# Side-chain swaps in a minibinder against an NADPH-dependent FMN reductase

The binder covers a surface of the Methanobrevibacter NADPH-dependent FMN reductase formed mostly by loops rich in tyrosine and tryptophan, next to a helical stretch bearing aliphatic and charged side chains. All structures and binding outcomes described here are computed, not measured.

Target sequence: MSGLIVYYSYKNHTRMIAEKISEITGFDLCEIKTVDDYTDDYDALVDETVDNLKSQTKPELQPLDKDISGYDTIVVGSPVWWYTIAPPIRTFLSSNDFTGKTVIPFVTHAGWPRSAIKEASRVAEANGANVENPMEIQFTTDYDADELVTSGDDIKSWINSL

Starting binder, 83 residues: GEEKRRRIFKRPLRRLLAIAESARKLEEETGKKMTADEFADYAARYMPFTEFNGEVNLVLKGFVENNLTVEEIIERIEELIEE

Folding the sequences together gives this model.
Amino acid sequence: MSGLIVYYSYKNHTRMIAEKISEITGFDLCEIKTVDDYTDDYDALVDETVDNLKSQTKPELQPLDKDISGYDTIVVGSPVWWYTIAPPIRTFLSSNDFTGKTVIPFVTHAGWPRSAIKEASRVAEANGANVENPMEIQFTTDYDADELVTSGDDIKSWINSL
Amino acid sequence: GEEKRRRIFKRPLRRLLAIAESARKLEEETGKKMTADEFADYAARYMPFTEFNGEVNLVLKGFVENNLTVEEIIERIEELIEE
């Protein structure tokens, strides 16, 4: 059985978890990149109206490094933005046929992920996926510390169940 | 540092205050009160809560969990800004 980890990470939290999954499972990594980058200026991002960002809920992606057709299990990782999955992950989930595949969604957040994991699951299921083991992973509110609130033992147990 | 905390907490918190004041005006115009959960949805349209705004996100979570009115939300934000 082979697995692929498809993830989007603006800075580093989602990437950290994806890399940990790969290290433990041996699954291949596939980072999503958008054709047009989001601004790296947090104040500008916060100041822009949500309507402009929401109008691009399915941004165009650069070609993926891996072909999902070759994998039985797809782990899908997203940060929580606007109480939902990041738009690049919505593009990935809505643009692919997951019939016959297991999809394992996870989200990274610093508190209050609301319905993000349920949305990831619903979009994957609408595209044929068997969704299993969805996971919410919380980091501390000091983003630069890269510190987990979710226990490392719980994360490792979740990864081992995949 | 102090500039990072201003950027990631105080500044977004002041923005949330302005949004809450806008919500109060909307309540006056429509005659309908928002629940705290409705306020959170309203605020999300104007102030995205990303993985980088965790402290403000947790503040808003507290408002919803305690079922605060918009007026109570305004008072609480004003207190937090002054801390």

In the starting model, binder helix 1 forms salt bridges with target aspartates, and helix 2 meets target Tyr83, Trp112 and Arg114. The following loop and helix 3 lie against the target's aromatic loops. Each design is made from, and compared with, the best design so far, called the reference.

## Design 1

p.Arg45Leu + p.Phe49Leu + p.Gly54Ala is a predicted loss for binding. In the reference, binder Phe49 rests on target Tyr83 and shares a backbone hydrogen bond with target Trp82, while binder Arg45 and Gly54 only graze the surface. The variant cannot be placed reliably, so its contacts offer no explanation and no single swap can be blamed. The starting design remains the reference.

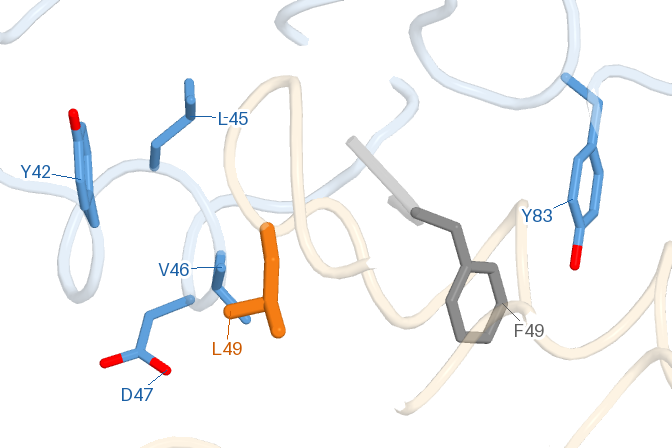
p.Phe49Leu laid onto the reference pose, with the old side chain in gray, the new one in orange, and target residues including Tyr42, Val46 and Tyr83 in blue. Here and below, any dashes link polar atoms that lie close in one sampled model; a bond that most other predictions lack is treated as absent in the text.

## Design 2

In the p.Ala40Leu + p.Gly54Ala variant, the modeled interaction with the target is weakened. Binder Ala40, in helix 2, sits against target Trp112 in the reference, and binder Gly54, in helix 3, brushes target Ala110 and Thr141. Leucine may be too bulky for the space beside the tryptophan, but the variant has no dependable pose and the swaps are not separated. Neither is kept.

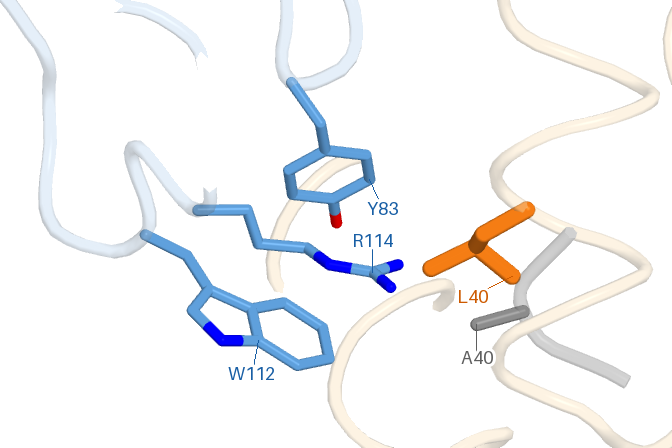
p.Ala40Leu beside target Tyr83, Trp112 and Arg114.

## Design 3

The grip of the p.Arg15Phe + p.Met47Tyr + p.Phe49Trp variant is predicted to loosen. Binder Arg15, in helix 1, lies on target Val46 and forms a salt bridge with target Asp47, which phenylalanine cannot do. The other swaps enlarge the binder loop where it approaches target Val50 and Tyr83. Lost charge pairing or crowding could be responsible, although the new binding geometry is unresolved. The reference is unchanged.

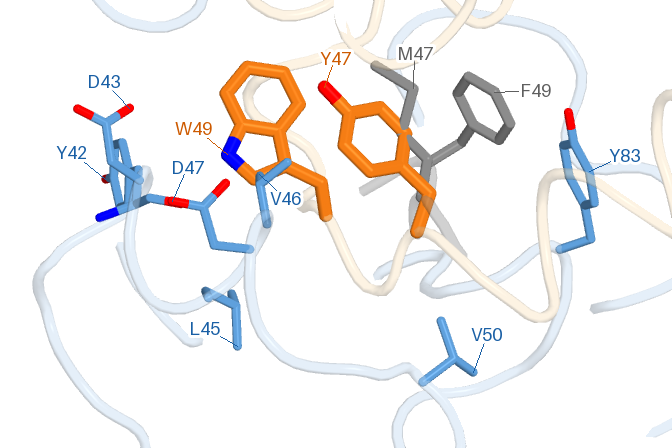
p.Met47Tyr + p.Phe49Trp laid onto the reference pose, near target Tyr42, Val46, Val50 and Tyr83.

## Design 4

p.Pro12Asn is a predicted gain for binding. Binder Pro12, in helix 1, has no steady contact with the target, and the asparagine makes only a glancing one with target Tyr42. Other contacts appear farther away: binder Arg5 settles against target Asp142, and binder Asn57 contacts target Trp112 and hydrogen-bonds to its backbone.

Proline lacks the amide hydrogen used in helical hydrogen bonds, so its removal may give a more regular helix that seats the binder better. This design becomes the reference.

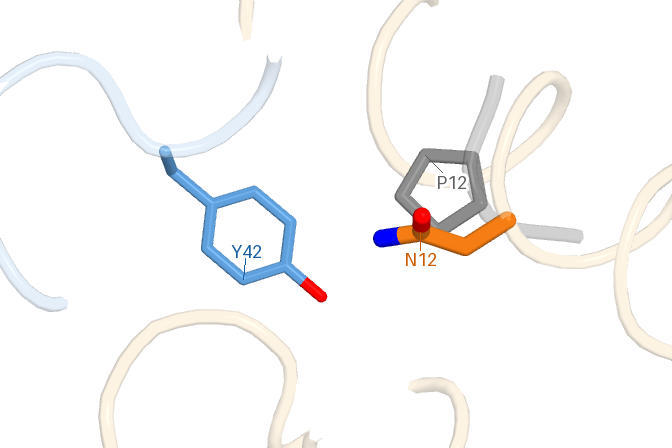
p.Pro12Asn next to target Tyr42.

## Design 5

In the p.Arg45Leu + p.Asn57Gln variant, the computed interaction is greatly strengthened. Binder position 45, in helix 2, stays peripheral, exchanging a faint contact with target Val50 for one with target Leu53. In helix 3, binder Asn57 contacts target Tyr83 and Trp112 and hydrogen-bonds to Tyr83 and the backbone of Gly111 and Trp112. The longer glutamine instead lies against target Trp82.

Elsewhere, binder Asn12 gains a hydrogen bond to target Tyr42, and binder Arg5 and Arg15 reach target Tyr143 and Val50, respectively. Binder Arg15 loses its salt bridge to target Asp47, and binder Pro48 its packing against target Trp82. These scattered changes suggest a better overall fit despite the lost polar bonds, but neither swap can be credited alone. Both are carried forward.

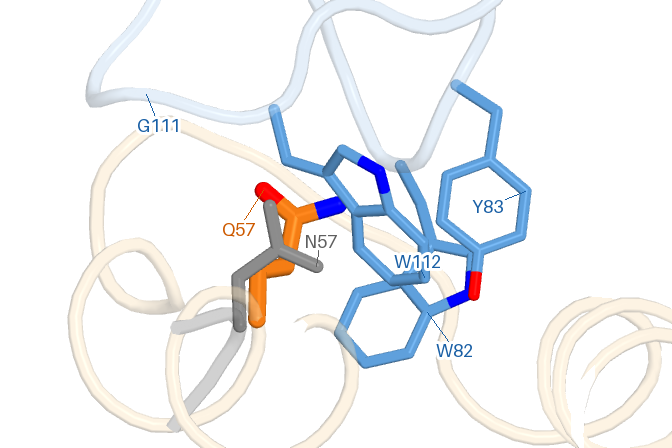
p.Asn57Gln among target Trp82, Tyr83, Gly111 and Trp112.

## Design 6

The predicted grip of the p.Leu45Phe + p.Phe49Leu variant loosens sharply. Both binder positions have only light contacts in the reference, Leu45 with target Leu53 and Phe49 with target Thr49, Trp81 and Trp82. These do not account for so large a drop, and no trustworthy arrangement emerges for the variant. The pair is discarded.

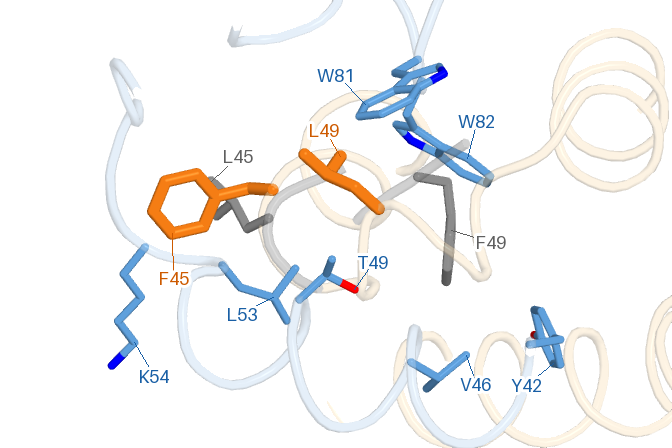
p.Leu45Phe + p.Phe49Leu laid onto the reference pose, with target Thr49, Leu53, Lys54, Trp81 and Trp82.

## Design 7

p.Phe52Glu + p.Gly54Ala is predicted to be roughly binding-neutral. Binder Phe52, in helix 3, nestles among target Tyr10, Lys11, Tyr42, Leu45 and Tyr143. Glutamate retains only target Lys11 and Tyr143 but forms a salt bridge with the lysine, and binder Ala54 presses on target Thr141.

Binder Ala44 and Met47 gain backbone hydrogen bonds to target Trp82. Binder helix 1 loses packing against target Tyr42 and Tyr143, and its Arg15 replaces its Arg7 in pairing with target Asp43. The gains appear to offset the losses, and the reference stays as it is.

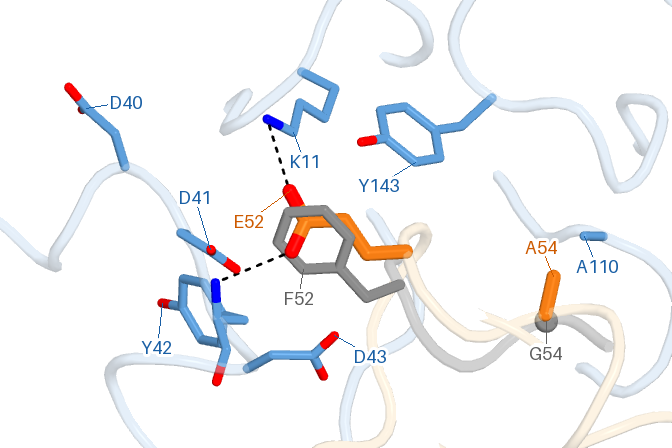
p.Phe52Glu + p.Gly54Ala with target Lys11, Tyr42, Ala110 and Tyr143.

## Design 8

In the p.Leu45Met + p.Met47Gln variant, the modeled interaction is severely weakened. Binder Leu45 only skims target Leu53 in the reference, whereas binder Met47 lies against target Trp82. Methionine's flexible, nonpolar side chain suits an indole ring, and a polar amide may serve less well there. This remains an inference, since the swaps come together and the variant's placement is uncertain. Neither is adopted.

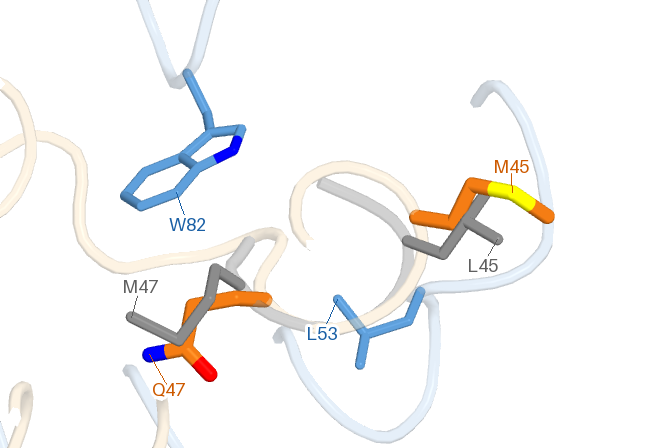
p.Leu45Met + p.Met47Gln laid onto the reference pose, beside target Leu53 and Trp82.

## Design 9

The grip of the p.Thr50Val + p.Gln57Met variant is expected to loosen greatly. In the binder loop, Thr50 contacts target Tyr10, Leu45 and Trp81, while valine keeps only the tryptophan. Binder position 57 shifts from target Trp82 to Trp112. Binder Arg15, Glu51 and Asn53 also lose packing against target Val50, Tyr10 and Trp82, respectively.

Both swaps remove polar groups with little change in size, which suggests that added hydrophobicity alone does not improve the fit to this aromatic surface. The reference stands.

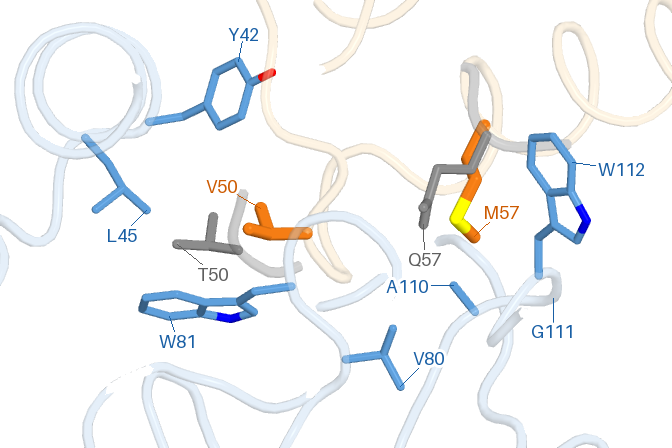
p.Thr50Val + p.Gln57Met with target Leu45, Trp81, Gly111 and Trp112.

## Design 10

p.Arg5Asn + p.Glu51Thr + p.Val64Asn is a large predicted loss for binding. In the reference, binder Arg5 pairs with target Asp142 and leans on target Tyr143. Binder Glu51 hydrogen-bonds to target Trp81 while touching target Tyr10, Lys11 and Pro79, and binder Val64 rests on target Trp112. The swaps remove a salt-bridging charge, shorten a hydrogen-bonding side chain and make a nonpolar contact polar. Any of these could matter, and the variant gives no credible complex to distinguish them. None is kept.

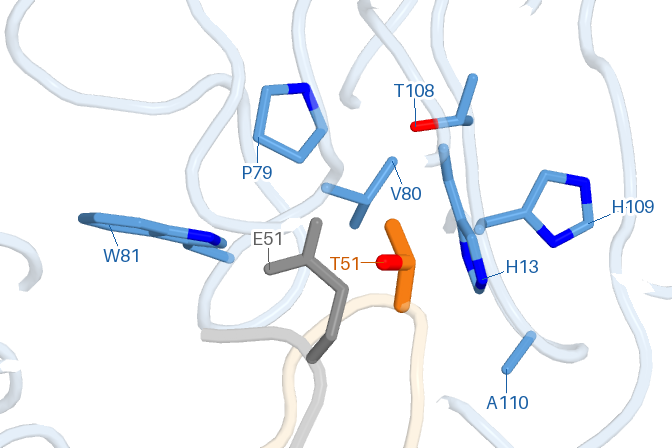
p.Glu51Thr near target His13, Pro79, Trp81 and Ala110.

## Design 11

In the p.Glu21Lys variant, the predicted interaction is weakened. Neither side chain at this helix 1 position touches the target steadily, yet binder Arg15 loses its contact with target Val50. Direct contacts at the swap do not explain the result; the charge reversal may act indirectly, through the binder's own electrostatics. Glutamate is retained.

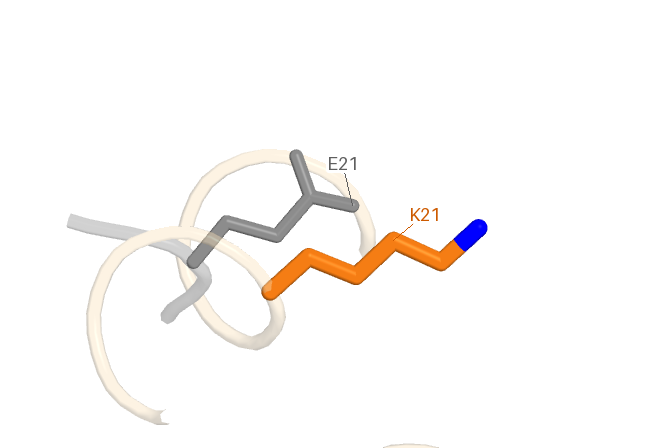
p.Glu21Lys, with no target residue close enough to be drawn.

## Design 12

The computed grip of the p.Leu45Glu + p.Phe49Val variant loosens drastically. The first swap puts a charge where binder Leu45 brushes target Leu53. The second puts a short, branched side chain where binder Phe49 just reaches target Thr49, Trp81 and Trp82. Either may suit these largely nonpolar surroundings poorly, but the new contacts cannot be established. The reference is unchanged.

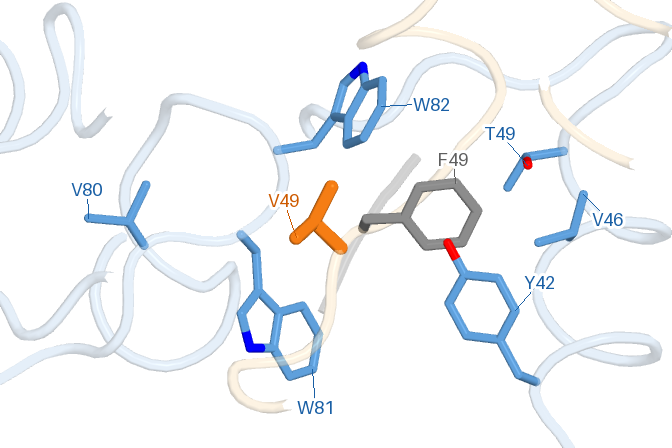
p.Phe49Val with target Val46, Thr49, Trp81 and Trp82.

## Design 13

p.Phe49Leu + p.Gly54Ala + p.Glu82Ala is a large predicted gain for binding. Where phenylalanine makes only slight contact, binder Leu49 fits against target Thr49, Lys54 and Trp81 and forms a backbone hydrogen bond with the threonine. Binder Ala54 firms up the contact with target Thr141, while binder position 82, in helix 4, has no steady contact before or after. Binder Asn12 and Phe52 add packing against target Tyr42 and Asp40, respectively. All three swaps enter the reference, with their shares unresolved.

Binder Leu45, Leu49 and Ala54 also occur together in design 1, a predicted loss. Their value therefore appears to depend on context, since the two binders differ only at positions 12, 57 and 82.

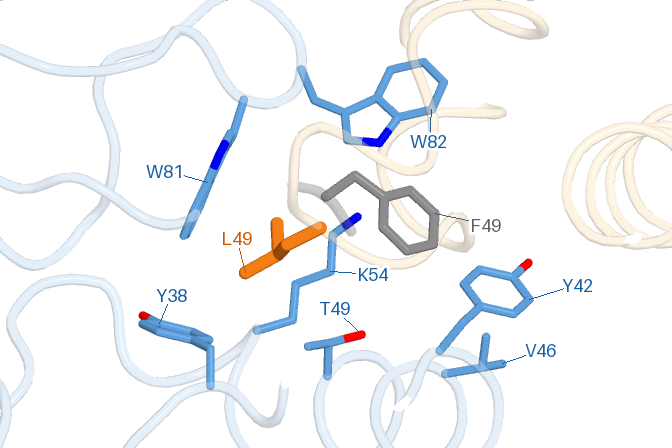
p.Phe49Leu among target Val46, Thr49, Lys54, Trp81 and Trp82.

## Design 14

In the p.Arg15Gln + p.Leu60Lys variant, the modeled interaction is much weakened. Binder Arg15 lies along target Val50 in the reference, and binder Leu60, in helix 3, touches both target Trp82 and Trp112. Burying a lysine charge there may be costly, although the variant has no well-defined pose and the glutamine could also contribute. Both swaps are dropped.

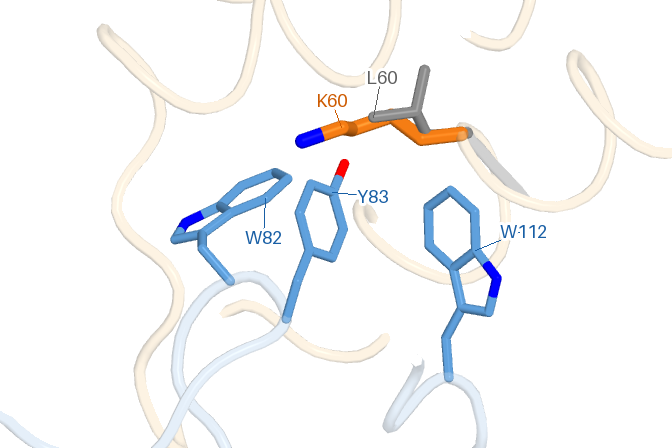
p.Leu60Lys laid onto the reference pose, beside target Trp82, Tyr83 and Trp112.

## Design 15

The grip of the p.Arg11Glu + p.Pro48Arg + p.Leu60Glu variant is predicted to loosen severely. Binder Arg11 rests on target Tyr42 and pairs with target Asp43, which glutamate would tend to repel. Binder Pro48 covers target Val46 and Val50, a nonpolar patch ill suited to a charge. Binder position 60 again receives a charge beside the target tryptophans, this time negative. Each is a plausible cause, but the variant cannot be positioned with confidence, and the reference is retained.

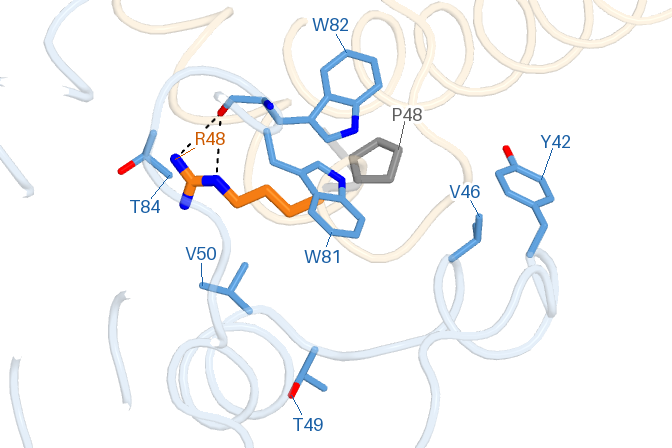
p.Pro48Arg near target Val46, Val50, Trp81 and Trp82.

## The resulting binder

Design 13 is the best overall, with far better predicted binding than the start. It carries p.Pro12Asn + p.Arg45Leu + p.Phe49Leu + p.Gly54Ala + p.Asn57Gln + p.Glu82Ala.

Final sequence: GEEKRRRIFKRNLRRLLAIAESARKLEEETGKKMTADEFADYAALYMPLTEFNAEVQLVLKGFVENNLTVEEIIERIEELIAE

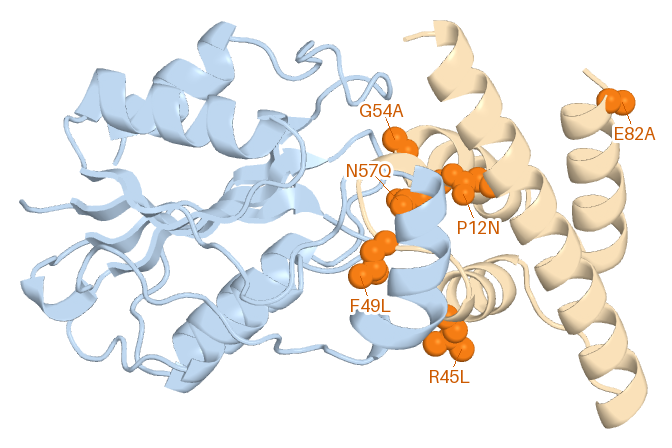
The whole final complex, with the target in pale blue, the binder in pale orange and the side chains that differ from the start as orange spheres.

## What the target favors

The predictions favor nonpolar side chains against the target's tryptophans: binder Met47 and Leu60 on target Trp82, Leu49 on target Trp81, and Leu60 and Val64 on target Trp112. Polar binder residues share this surface, with Thr50 and Glu51 at target Tyr10 and Trp81, and Gln57 at target Trp82. Binder Phe52 spans a group of target tyrosines, though glutamate is tolerated there alongside Ala54. Binder Leu45, Leu49 and the small Ala54 are favored in the final combination, without evidence that each helps alone.

Around this core, the favored model pairs opposite charges: binder Arg5 with target Asp142, binder Arg7 and Arg11 with target Asp43, and binder Asp37 and Asp41 with target Arg114.

Single swaps support asparagine over proline at binder position 12 and glutamate over lysine at 21. With less certainty, because the swaps come in groups, the predictions argue against bulk at binder position 40, replacing Met47, making positions 50 and 57 nonpolar, removing the salt-bridging arginines, and placing a charge at 48 or 60.